Biochemist: The target is a pyruvate/ketoisovalerate oxidoreductase catalytic domain-containing protein.

Target sequence: MMNKNCLLCGVGGQGVVLASKLIAYAAMDKGMDVRTSETIGMAQRGGSVVSHVRMGTKIHSPMIPKGCADVIMAFEPAEAVRCLPYLKEGGVAVVNQKAVQPVTATLGGGGYDGEAMIAYLKKHVHQLYVIDGEAICQKAGSPKVLNVALLGVALGSKVLDIQMEDMKAELARRVKPRFAKMNVLALELGAAAVQSRDYKER

Starting antibody Fv: VH: EVQLQQSGAELARPGASVKLSCKASGYTFTSYITQWVKQRPGQGLEWIGAILPENGETRYIQNFKGKATLTADKSSSTAYMQLSSLASEDSAVYYCARESVKYPFVGLDYWGQGTSVTVSS VL: DIVMTQSPASLSMAIGEKVTIRCITSTDVIFVLNWYQQKPGEPPKLLISEASKRQPGVPSRFSSSGYGTDFVFTIENMLSEDVADYYCLQHFKAPFTFGGGTKLEIK

In silico complex, binder last:
Amino acid sequence: MMNKNCLLCGVGGQGVVLASKLIAYAAMDKGMDVRTSETIGMAQRGGSVVSHVRMGTKIHSPMIPKGCADVIMAFEPAEAVRCLPYLKEGGVAVVNQKAVQPVTATLGGGGYDGEAMIAYLKKHVHQLYVIDGEAICQKAGSPKVLNVALLGVALGSKVLDIQMEDMKAELARRVKPRFAKMNVLALELGAAAVQSRDYKER
Amino acid sequence: EVQLQQSGAELARPGASVKLSCKASGYTFTSYITQWVKQRPGQGLEWIGAILPENGETRYIQNFKGKATLTADKSSSTAYMQLSSLASEDSAVYYCARESVKYPFVGLDYWGQGTSVTVSS
Amino acid sequence: DIVMTQSPASLSMAIGEKVTIRCITSTDVIFVLNWYQQKPGEPPKLLISEASKRQPGVPSRFSSSGYGTDFVFTIENMLSEDVADYYCLQHFKAPFTFGGGTKLEIK
């Protein structure tokens, strides 16, 4: 019925592309038309990665137009700010709080201050979820499940027409059985973080 | 009320050194980065480097490493820049400016009046 | 280092005309770009921070827009008091770099 645009962003190695594929597979299993595209920055290793996932009916382009993203899933706070022009008015942002850059690089410029980036997002995004992804990953048992933790937050926000059980089914298909438990736990912890009303301050 | 008061004009010979000062008032000196900028006549603005007075950390653009030395005295709320081995290309106006540590997006919001350095041969 | 390409280098405008100055960055600086006005014998004065945020006391005829690599600074209805040099600055990543400047004169 309604089309949904999900933009995922981070730096290389954070699992951005796998997360976008999991969303796409879950939407396809529900019979949706899905288009995806990835843009990888020309910078050094660890450069920007942006993935566009469009779901619904009659999708003519894999690229999300500016101002049209229903949700931004950001694995790194500066990348959330970089992609903010894609977020529609009233859209949802899910942001991992940890910057990839050293937090002690005070003289390095304003572009790599993760705390300042989060403060900017709190000022300019109406529906913002800032997530301690590192804590979730520790509880789940691996830093490699950050992508799944953020998926859990996005699903818990109800912005996407994908249910927790749909995503659990995709995880069962796509990850090795020995990692299934930690991925399901990461997903559940992410969704639970959305339901906490005390963490949201604006 | 925020003010960065810079020391007076300097006239120096080639090979000499000068030490410029920048006295801060009207704000908490250790909560701000002190930035240094050079301007030659007919040329634009050139960033030299910065100091964080809280811990003395410094950063320089490559071509000022060895030329400029930044220091700060927390007790007097004063930043210093020493320019060494002066040459004619060092003749310029030198500015100090501040930048908030906690909200760096404003950038260099308040500037000193500048110190003119003239190197005559 | 991030290269700043500011254009035009000089501009002659009549009072009441619209002034447009461009700043293009070699890499994405998001909104971490400032505009400065400098009159002879004075330090630069911050007019606009964060790509578009006018500083207190700056007249509304000054504006700027841009995000990422392309930034445009505008003066609507130029006044004689706007005669100055104008600079963009990226402070996204050290070393901080300024545009080459634009000398604005009355025609």
């Amino acid at each position: 019925m309604m089309n949904k645009n999900c933009l995922l962003c981070g730096v290389g190695g954070q699992g951005v592309v796998l997360a976008s594929k999991l969303i796409a597979y879950a939407a396809m299993d529900k019979g949706m038309d899905v288009r995806t595209s990835e843009t990888i920055g020309m910078a050094q290793r660890g450069g920007s990665v942006v993935s566009h996932v469009r779901m619904g009916t009659k999708i003519h382009s894999p690229m999300i137009p500016k101002g049209c993203a229903d949700v931004i899933m950001a694995f790194e706070p500066a990348e959330a700010v970089r992609c903010l022009p894609y977020l529609k008015e009233g859209g949802v942002a899910v942001v991992n709080q940890k910057a990839v850059q050293p937090v002690t690089a005070t003289l390095g410029g304003g572009g790599y201050d993760g705390e300042a980036m989060i403060a900017y997002l709190k000022k300019h995004v109406h529906q913002l979820y800032v997530i301690d992804g590192e804590a979730i990953c520790q509880k789940a048992g691996s830093p490699k499940v950050l992508n799944v933790a953020l998926l859990g937050v996005a699903l818990g926000s109800k912005v996407l027409d994908i249910q927790m059980e749909d995503m659990k089914a995709e995880l069962a298909r796509r990850v090795k059985p020995r990692f299934a438990k930690m991925n399901v736990l990461a997903l559940e912890l992410g969704a639970a973080a959305v339901q906490s009303r005390d963490y949201k301050e604006r | 009320e925020v003010q960065l008061q810079q020391s007076g004009a300097e006239l120096a010979r080639p090979g000499a050194s000068v030490k410029l000062s920048c006295k801060a008032s009207g704000y908490t000196f250790t909560s701000y980065i002190t930035q240094w900028v050079k301007q030659r006549p007919g040329q634009g603005l050139e960033w030299i480097g910065a100091i964080l007075p809280e811990n003395g950390e410094t950063r320089y653009i490559q071509n000022f490493k060895g030329k400029a030395t930044l220091t700060a005295d927390k007790s007097s709320s004063t930043a210093y820049m020493q320019l060494s081995s002066l040459a004619s290309e060092d003749s310029a106006v030198y500015y100090c400016a501040r930048e908030s540590v906690k909200y760096p997006f404003v950038g260099l919001d308040y500037w000193g009046q500048g110190t003119s350095v003239t190197v005559s041969s | 280092d991030i290269v700043m390409t500011q254009s035009p280098a000089s501009l002659s405008m009549a009072i009441g005309e619209k002034v447009t100055i461009r700043c293009i960055t070699s890499t994405d600086v998001i909104f971490v770009l400032n505009w400065y006005q400098q009159k002879p014998g004075e330090p630069p004065k911050l007019l606009i921070s964060e790509a578009s945020k006018r500083q207190p006391g700056v007249p509304s005829r000054f504006s700027s827009s841009g995000y990422g690599t392309d930034f445009v600074f505008t003066i609507e209805n130029m006044l004689s008091e706007d005669v100055a040099d104008y600079y963009c600055l990226q402070h996204f990543k050290a070393p901080f770099t300024f545009g080459g400047g634009t000398k604005l004169e009355i025609k």

The structures and binding effects we discuss, however plausible, are predicted rather than measured.

With each chain numbered sequentially, the first mutant combines heavy-chain A50E and light-chain I30Y. A50, in CDR-H2, grazes target L107, while I30, in CDR-L1, rests against target V81, R82 and M117. Does the pair disrupt association?

Structural biologist: Yes, predicted association is severely disrupted, and no reliable binding arrangement emerges. A charge beside a leucine or a bulky ring against the target's helices could be responsible, but the two effects cannot be separated. The starting sequence remains the working design.

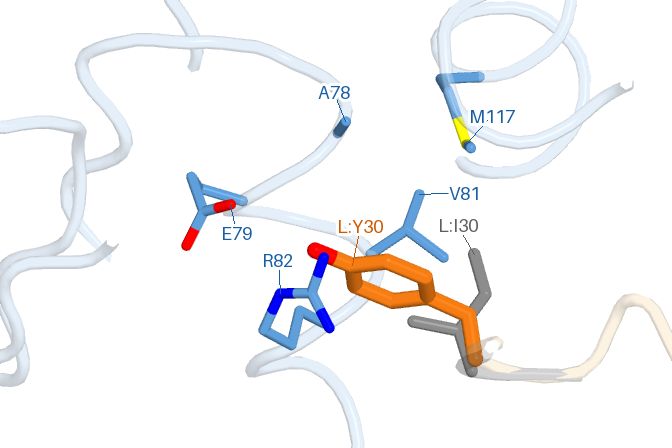
Light-chain I30Y is overlaid on the earlier pose, with the old side chain gray, the new one orange, and target residues including V81, R82 and M117 blue. Only one of the repeated predictions is pictured each time, with dashes for its possible hydrogen bonds; the text counts only contacts that most of the models share.

Biochemist: Heavy-chain Y103, in CDR-H3, only brushes target Y120. Is Y103K predicted to strengthen or weaken binding?

Structural biologist: It is predicted to strengthen it, so Y103K enters the working design. The lysine finds no lasting partner on the target, and light-chain I30 loses its contact with target M117. The contacts do not explain the gain.

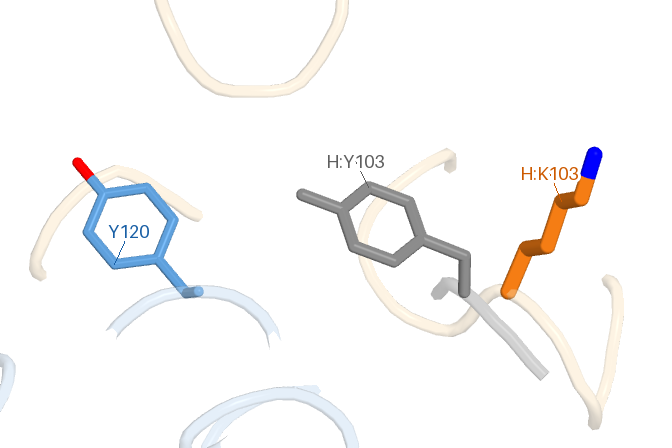
Heavy-chain Y103K is shown with target Y120.

Biochemist: Light-chain F92, in CDR-L3, forms backbone-to-backbone hydrogen bonds with target G110 and G111 and lies against G111. My colleague thinks F92Y binds more poorly than the working design. What is your opinion?

Structural biologist: The prediction agrees, by a wide margin, and the mutant has no dependable placement on the target. Tyrosine adds only a hydroxyl, which suggests that, in this sequence context, the position is sensitive to small changes.

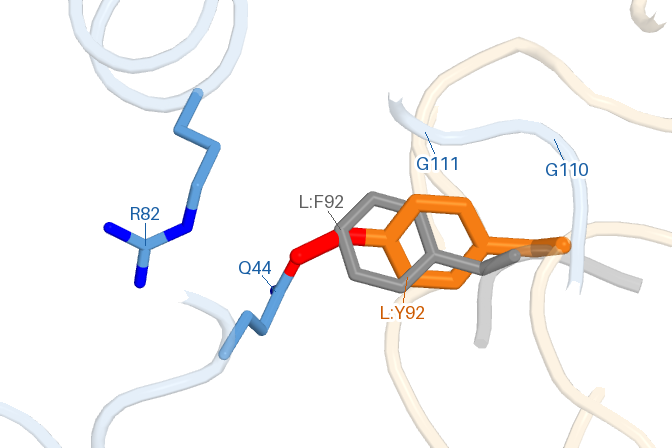
Light-chain F92Y is shown with target Q44, R82, G110 and G111.

Biochemist: Now light-chain F92Y, at that glycine contact, comes with heavy-chain T58L in CDR-H2, where threonine lightly touches target L107. Does this combination disrupt association?

Structural biologist: Yes, modelled association is far weaker, with no clear docking arrangement. The leucine does not rescue the tyrosine mutant, although this pair says little about its own effect.

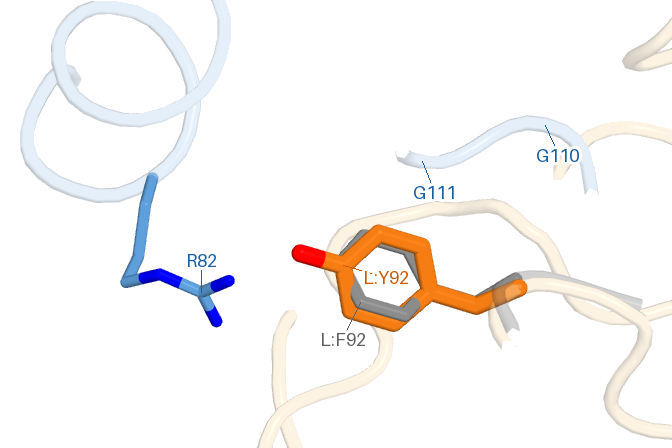
Light-chain F92Y is overlaid on the earlier pose with target R82, G110 and G111.

Biochemist: Take heavy-chain T58L alone, then, at its marginal contact with target L107. Is binding expected to strengthen or weaken?

Structural biologist: It is expected to weaken greatly, and the bound geometry is uncertain. So faint a contact does not explain so large a loss. Perhaps leucine supports the local structure of CDR-H2 less well than a polar side chain does.

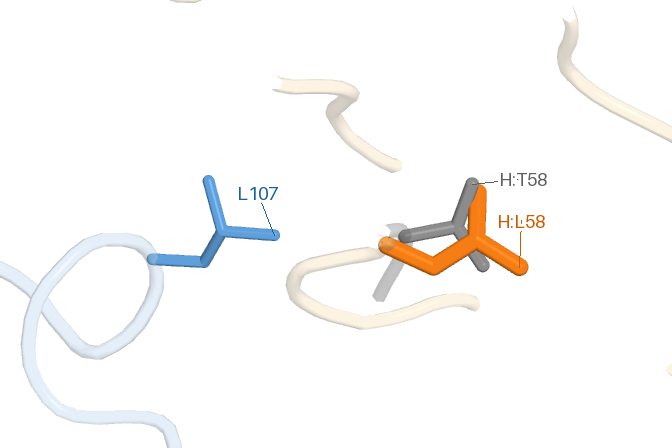
Heavy-chain T58L is overlaid on the earlier pose with target L107.

Biochemist: Heavy-chain F105, in CDR-H3, sits against target G110, A116 and M117. Is it true, as my colleague suspects, that F105L binds more poorly?

Structural biologist: Yes, computed binding is weaker. Leucine keeps target G110 and A116 but loses M117. Heavy-chain P104 also loses target A116, while light-chain Y67, in the framework, picks up target V81. The broader phenylalanine ring probably covers this helical patch better, and it stays.

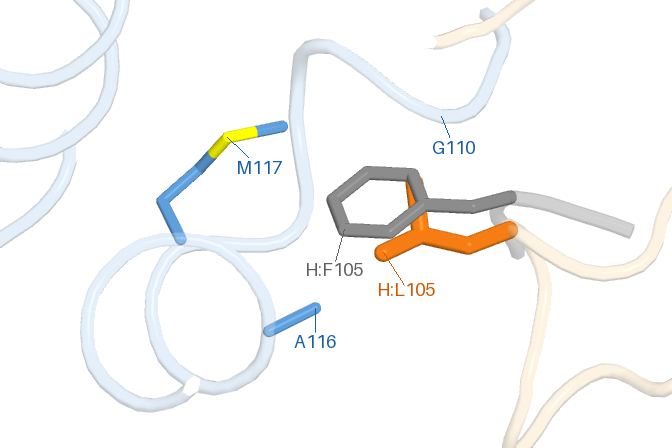
Heavy-chain F105L is shown with target G110, A116 and M117.

Biochemist: Back at light-chain F92, whose backbone pairs with target G110 and G111, does F92N disrupt association?

Structural biologist: Yes, the predicted disruption is large, leaving no trustworthy complex. Asparagine could in principle make the same backbone bonds, so I infer that the side chain matters too. Glycines leave the target's backbone exposed, offering a flat surface that suits a ring.

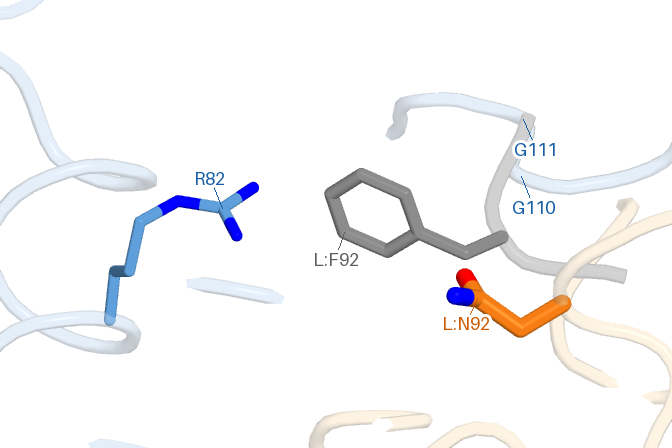
Light-chain F92N is shown with target R82, G110 and G111.

Biochemist: Light-chain F92L replaces the ring on target G111 with another hydrophobic group. Is that predicted to strengthen or weaken binding?

Structural biologist: It is predicted to weaken it sharply, again without a settled orientation. Hydrophobicity alone seems insufficient, and a branched leucine may fit the glycine surface less well than a planar ring.

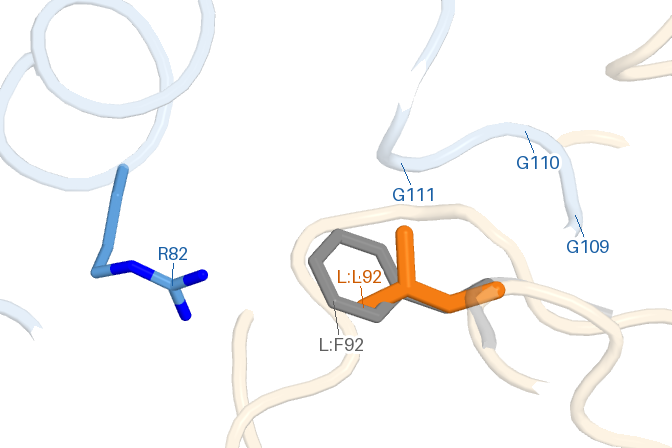
Light-chain F92L is overlaid on the earlier pose with target R82 and G109 to G111.

Biochemist: Heavy-chain I33, in CDR-H1, contacts target T106 and L107. Light-chain D28, in CDR-L1, holds target R82 through packing, a salt bridge and a backbone hydrogen bond. My colleague expects I33V with D28G to bind more poorly. Do you agree?

Structural biologist: Yes, modelled binding is much poorer, and the new contacts cannot be assigned reliably. Valine trims a hydrophobic contact, while glycine removes the charge facing the arginine and may loosen its loop. Either substitution could account for the loss.

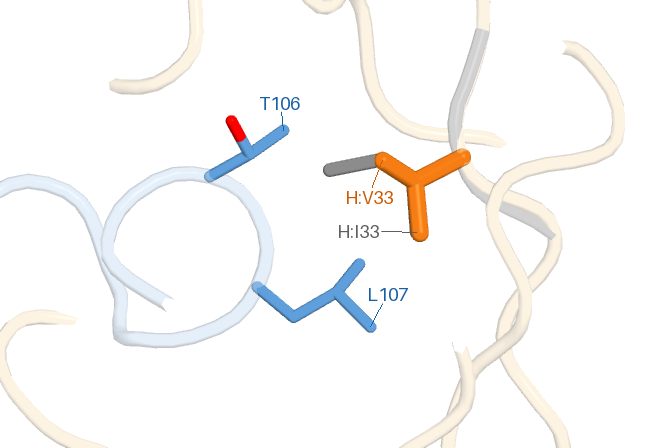
Heavy-chain I33V is overlaid on the earlier pose with target T106 and L107.

Biochemist: Heavy-chain E57, in CDR-H2, leans on target L107. Does E57G disrupt association when paired with light-chain D28N, at the salt bridge to target R82?

Structural biologist: Yes, computed association falls steeply, with no convincing bound arrangement. Asparagine keeps roughly the shape of aspartate without its charge, and glycine removes the side chain beside the target leucine. Both light-chain D28 mutants are consistent with a useful salt bridge, but neither isolates it.

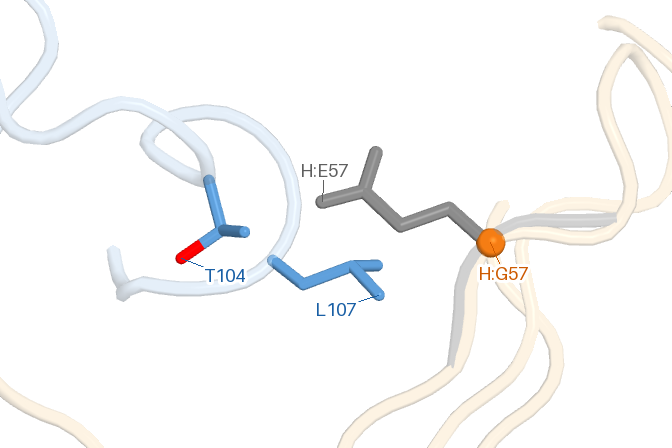
Heavy-chain E57G is overlaid on the earlier pose with target T104 and L107.

Biochemist: Heavy-chain A50 just reaches target L107, and heavy-chain F105 covers target G110, A116 and M117. Should A50I with F105W strengthen or weaken binding?

Structural biologist: It is predicted to weaken it greatly, and the antibody's placement is unresolved. Both substitutions add bulk, so crowding at either site is plausible. The working design still carries only heavy-chain Y103K.

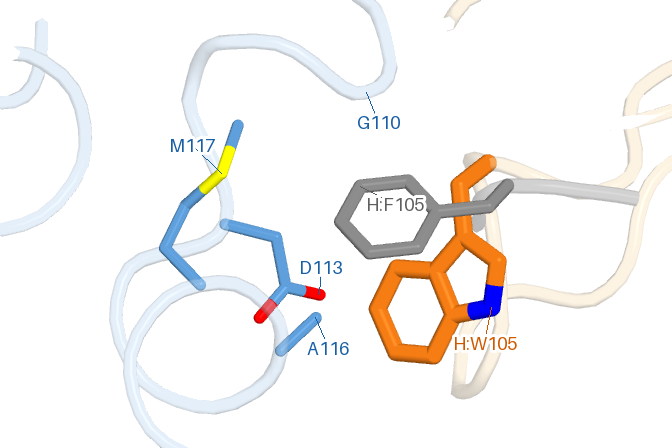
Heavy-chain F105W is overlaid on the earlier pose with target G110, D113, A116 and M117.

Biochemist: Heavy-chain S100, in CDR-H3, has no persistent target contact. This mutant joins S100D to light-chain F92Y, at the ring beside target G110 and G111. Is it the poorer binder, as my colleague believes?

Structural biologist: No, it is predicted to bind more strongly, and both substitutions join the working design. Light-chain Y92 keeps the backbone bonds and the packing on target G111, and adds a hydrogen bond to target R82. Heavy-chain D100 still has no regular target partner.

Since F92Y alone fares so badly, the tyrosine evidently depends on its context. The aspartate might influence loop shape or local charge, but the contacts do not show how, and there is no mutant with S100D alone.

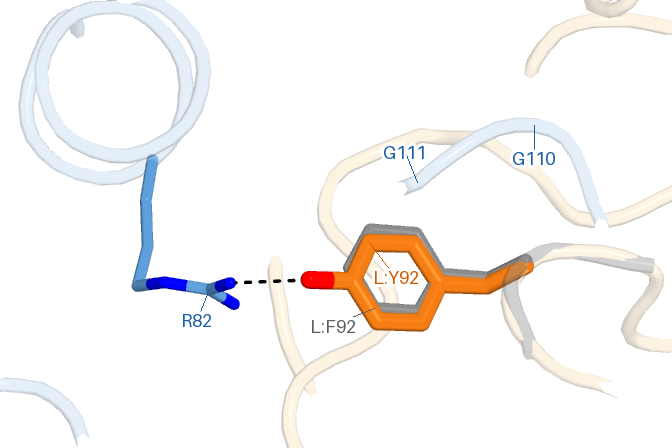
Light-chain F92Y is shown with target R82, G110 and G111.

Biochemist: Heavy-chain T58 skims target L107, while light-chain F31, in CDR-L1, spans target V81 and Y120. Does T58H with F31P disrupt association?

Structural biologist: Yes, predicted association is strongly disrupted. Histidine stays marginal at target L107, and proline keeps target Y120 but loses V81. New contacts from heavy-chain F105 to target Y120 and from light-chain Y67 to target V81 do not compensate. Losing the ring and constraining the loop with proline could explain this, though the histidine may contribute.

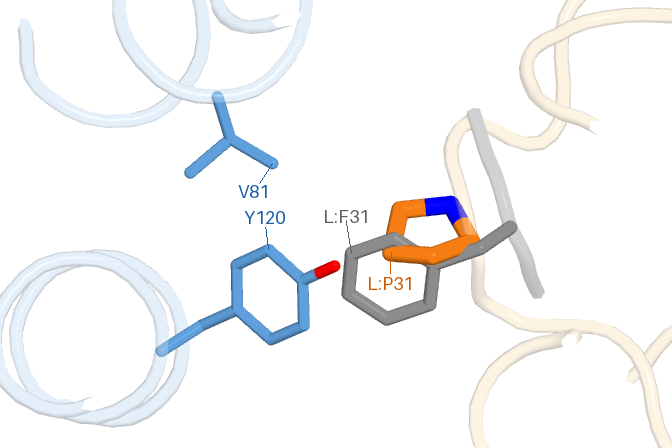
Light-chain F31P is shown with target V81 and Y120.

Biochemist: Light-chain V32, also in CDR-L1, scarcely reaches target G110. Is V32I predicted to strengthen or weaken binding?

Structural biologist: It is predicted to strengthen it, and V32I is carried forward. Isoleucine now packs against target G110, while heavy-chain F105 exchanges its contact with that glycine for one with target Y120. The extra carbon probably fills a small gap while preserving valine's branched, hydrophobic character.

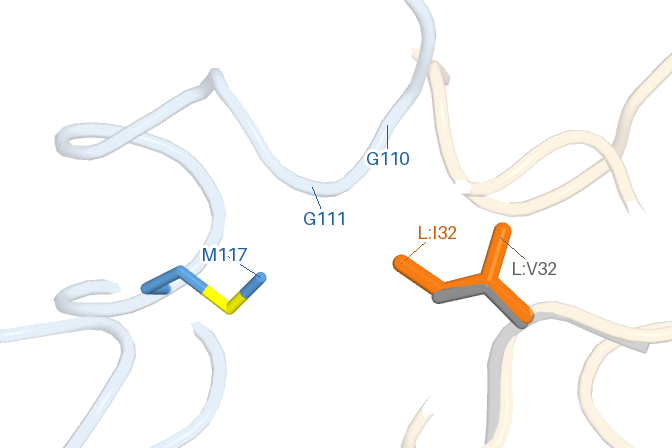
Light-chain V32I is shown with target G110, G111 and M117.

Biochemist: Heavy-chain I51 and T58, both in CDR-H2, make glancing contact with target L107. My colleague thinks I51K with T58D binds more poorly. What is your view?

Structural biologist: No, computed binding is comparable, and the working design is unchanged. The lysine makes no consistent target contact, and the aspartate still only brushes target L107. Light-chain K53, in CDR-L2, is no longer close to the similarly charged target K123, without evident net benefit. The new charges may be tolerated because they lie at the interface's edge.

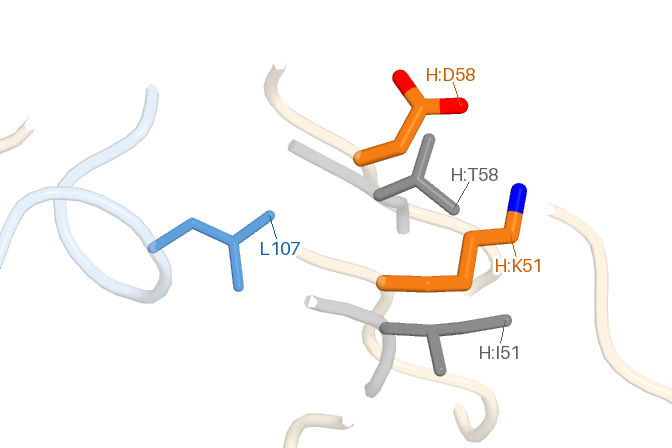
Heavy-chain T58D and I51K are shown with target L107.

Biochemist: Does heavy-chain T58Q alone, at that same light contact with target L107, disrupt association?

Structural biologist: No, predicted association is essentially unaffected, so threonine stays. Glutamine grazes the same leucine, and light-chain K53 again parts from target K123. Set beside T58L, this suggests that the position accepts some polar replacements more readily than a hydrophobic one.

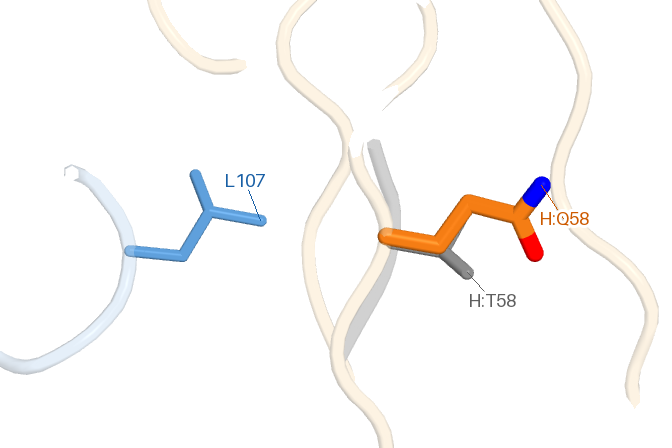
Heavy-chain T58Q is shown with target L107.

Biochemist: In CDR-L3, light-chain K93 lies against target Y112, and light-chain F96 against target G109. Is K93E with F96E expected to strengthen or weaken binding?

Structural biologist: It is expected to weaken it drastically, with no well-defined complex, so neither is kept. One substitution reverses a charge, and the other puts a carboxylate, costly to strip of water, where a ring meets glycine. Either might unsettle the loop's neighbouring backbone hydrogen bonds to the target.

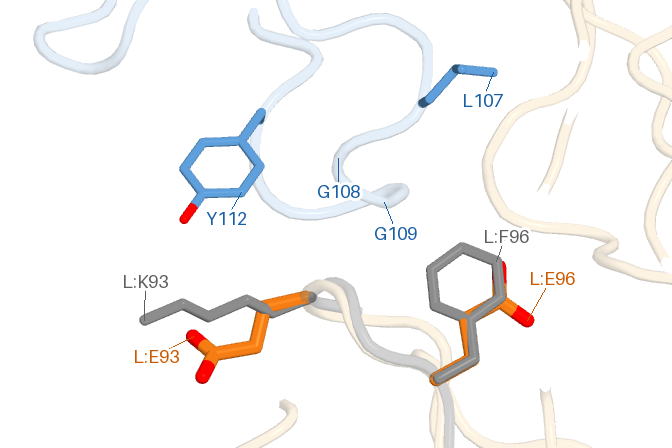
Light-chain K93E and F96E are overlaid on the earlier pose with target L107, G108, G109 and Y112.

Biochemist: Which design is best overall?

Structural biologist: The one carrying heavy-chain S100D and Y103K with light-chain V32I and F92Y. Its predicted binding is far better than that of the starting design, and its interface is modelled with confidence.

Final sequence: VH: EVQLQQSGAELARPGASVKLSCKASGYTFTSYITQWVKQRPGQGLEWIGAILPENGETRYIQNFKGKATLTADKSSSTAYMQLSSLASEDSAVYYCAREDVKKPFVGLDYWGQGTSVTVSS VL: DIVMTQSPASLSMAIGEKVTIRCITSTDVIFILNWYQQKPGEPPKLLISEASKRQPGVPSRFSSSGYGTDFVFTIENMLSEDVADYYCLQHYKAPFTFGGGTKLEIK

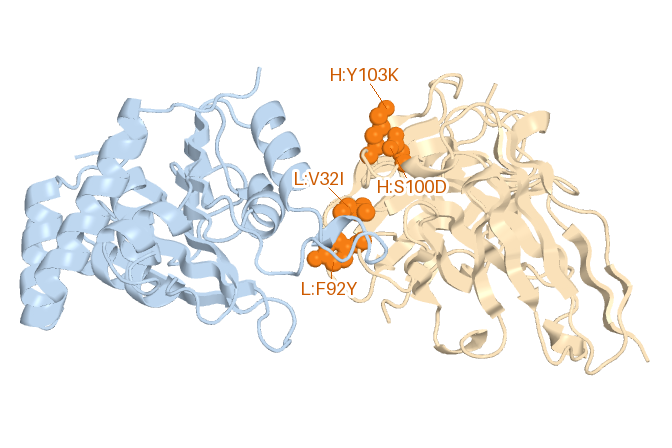
The whole final complex shows the target in pale blue, the binder in pale orange, and side chains that differ from the start as orange spheres.

Biochemist: What does this target want from a binder?

Structural biologist: The predictions favor a close fit along the target's glycine stretch, G108 to G111. Light-chain H91, Y92 and A94 supply backbone hydrogen bonds, while light-chain I32 and F96 add nonpolar packing. Light-chain position 92 does best with an aromatic ring, and tyrosine, which also reaches target R82, is favored only alongside heavy-chain S100D.

On the target's helices, they favor phenylalanine at heavy-chain 105 against target A116, M117 and Y120. The best design also keeps hydrophobic light-chain I30 and F31 around target V81, acidic light-chain D28 at target R82, and heavy-chain I33, E57 and R59 around target L107, although no single substitution establishes their separate contributions. Lysine is preferred to tyrosine at heavy-chain 103 despite having no stable contact.

The predictions argue against leucine at heavy-chain 58 or 105, and against leucine or asparagine at light-chain 92. Less certainly, because the substitutions come in pairs, they discourage enlarging heavy-chain A50, removing the charge of light-chain D28, putting proline at light-chain 31, or adding acidic side chains where CDR-L3 meets the target.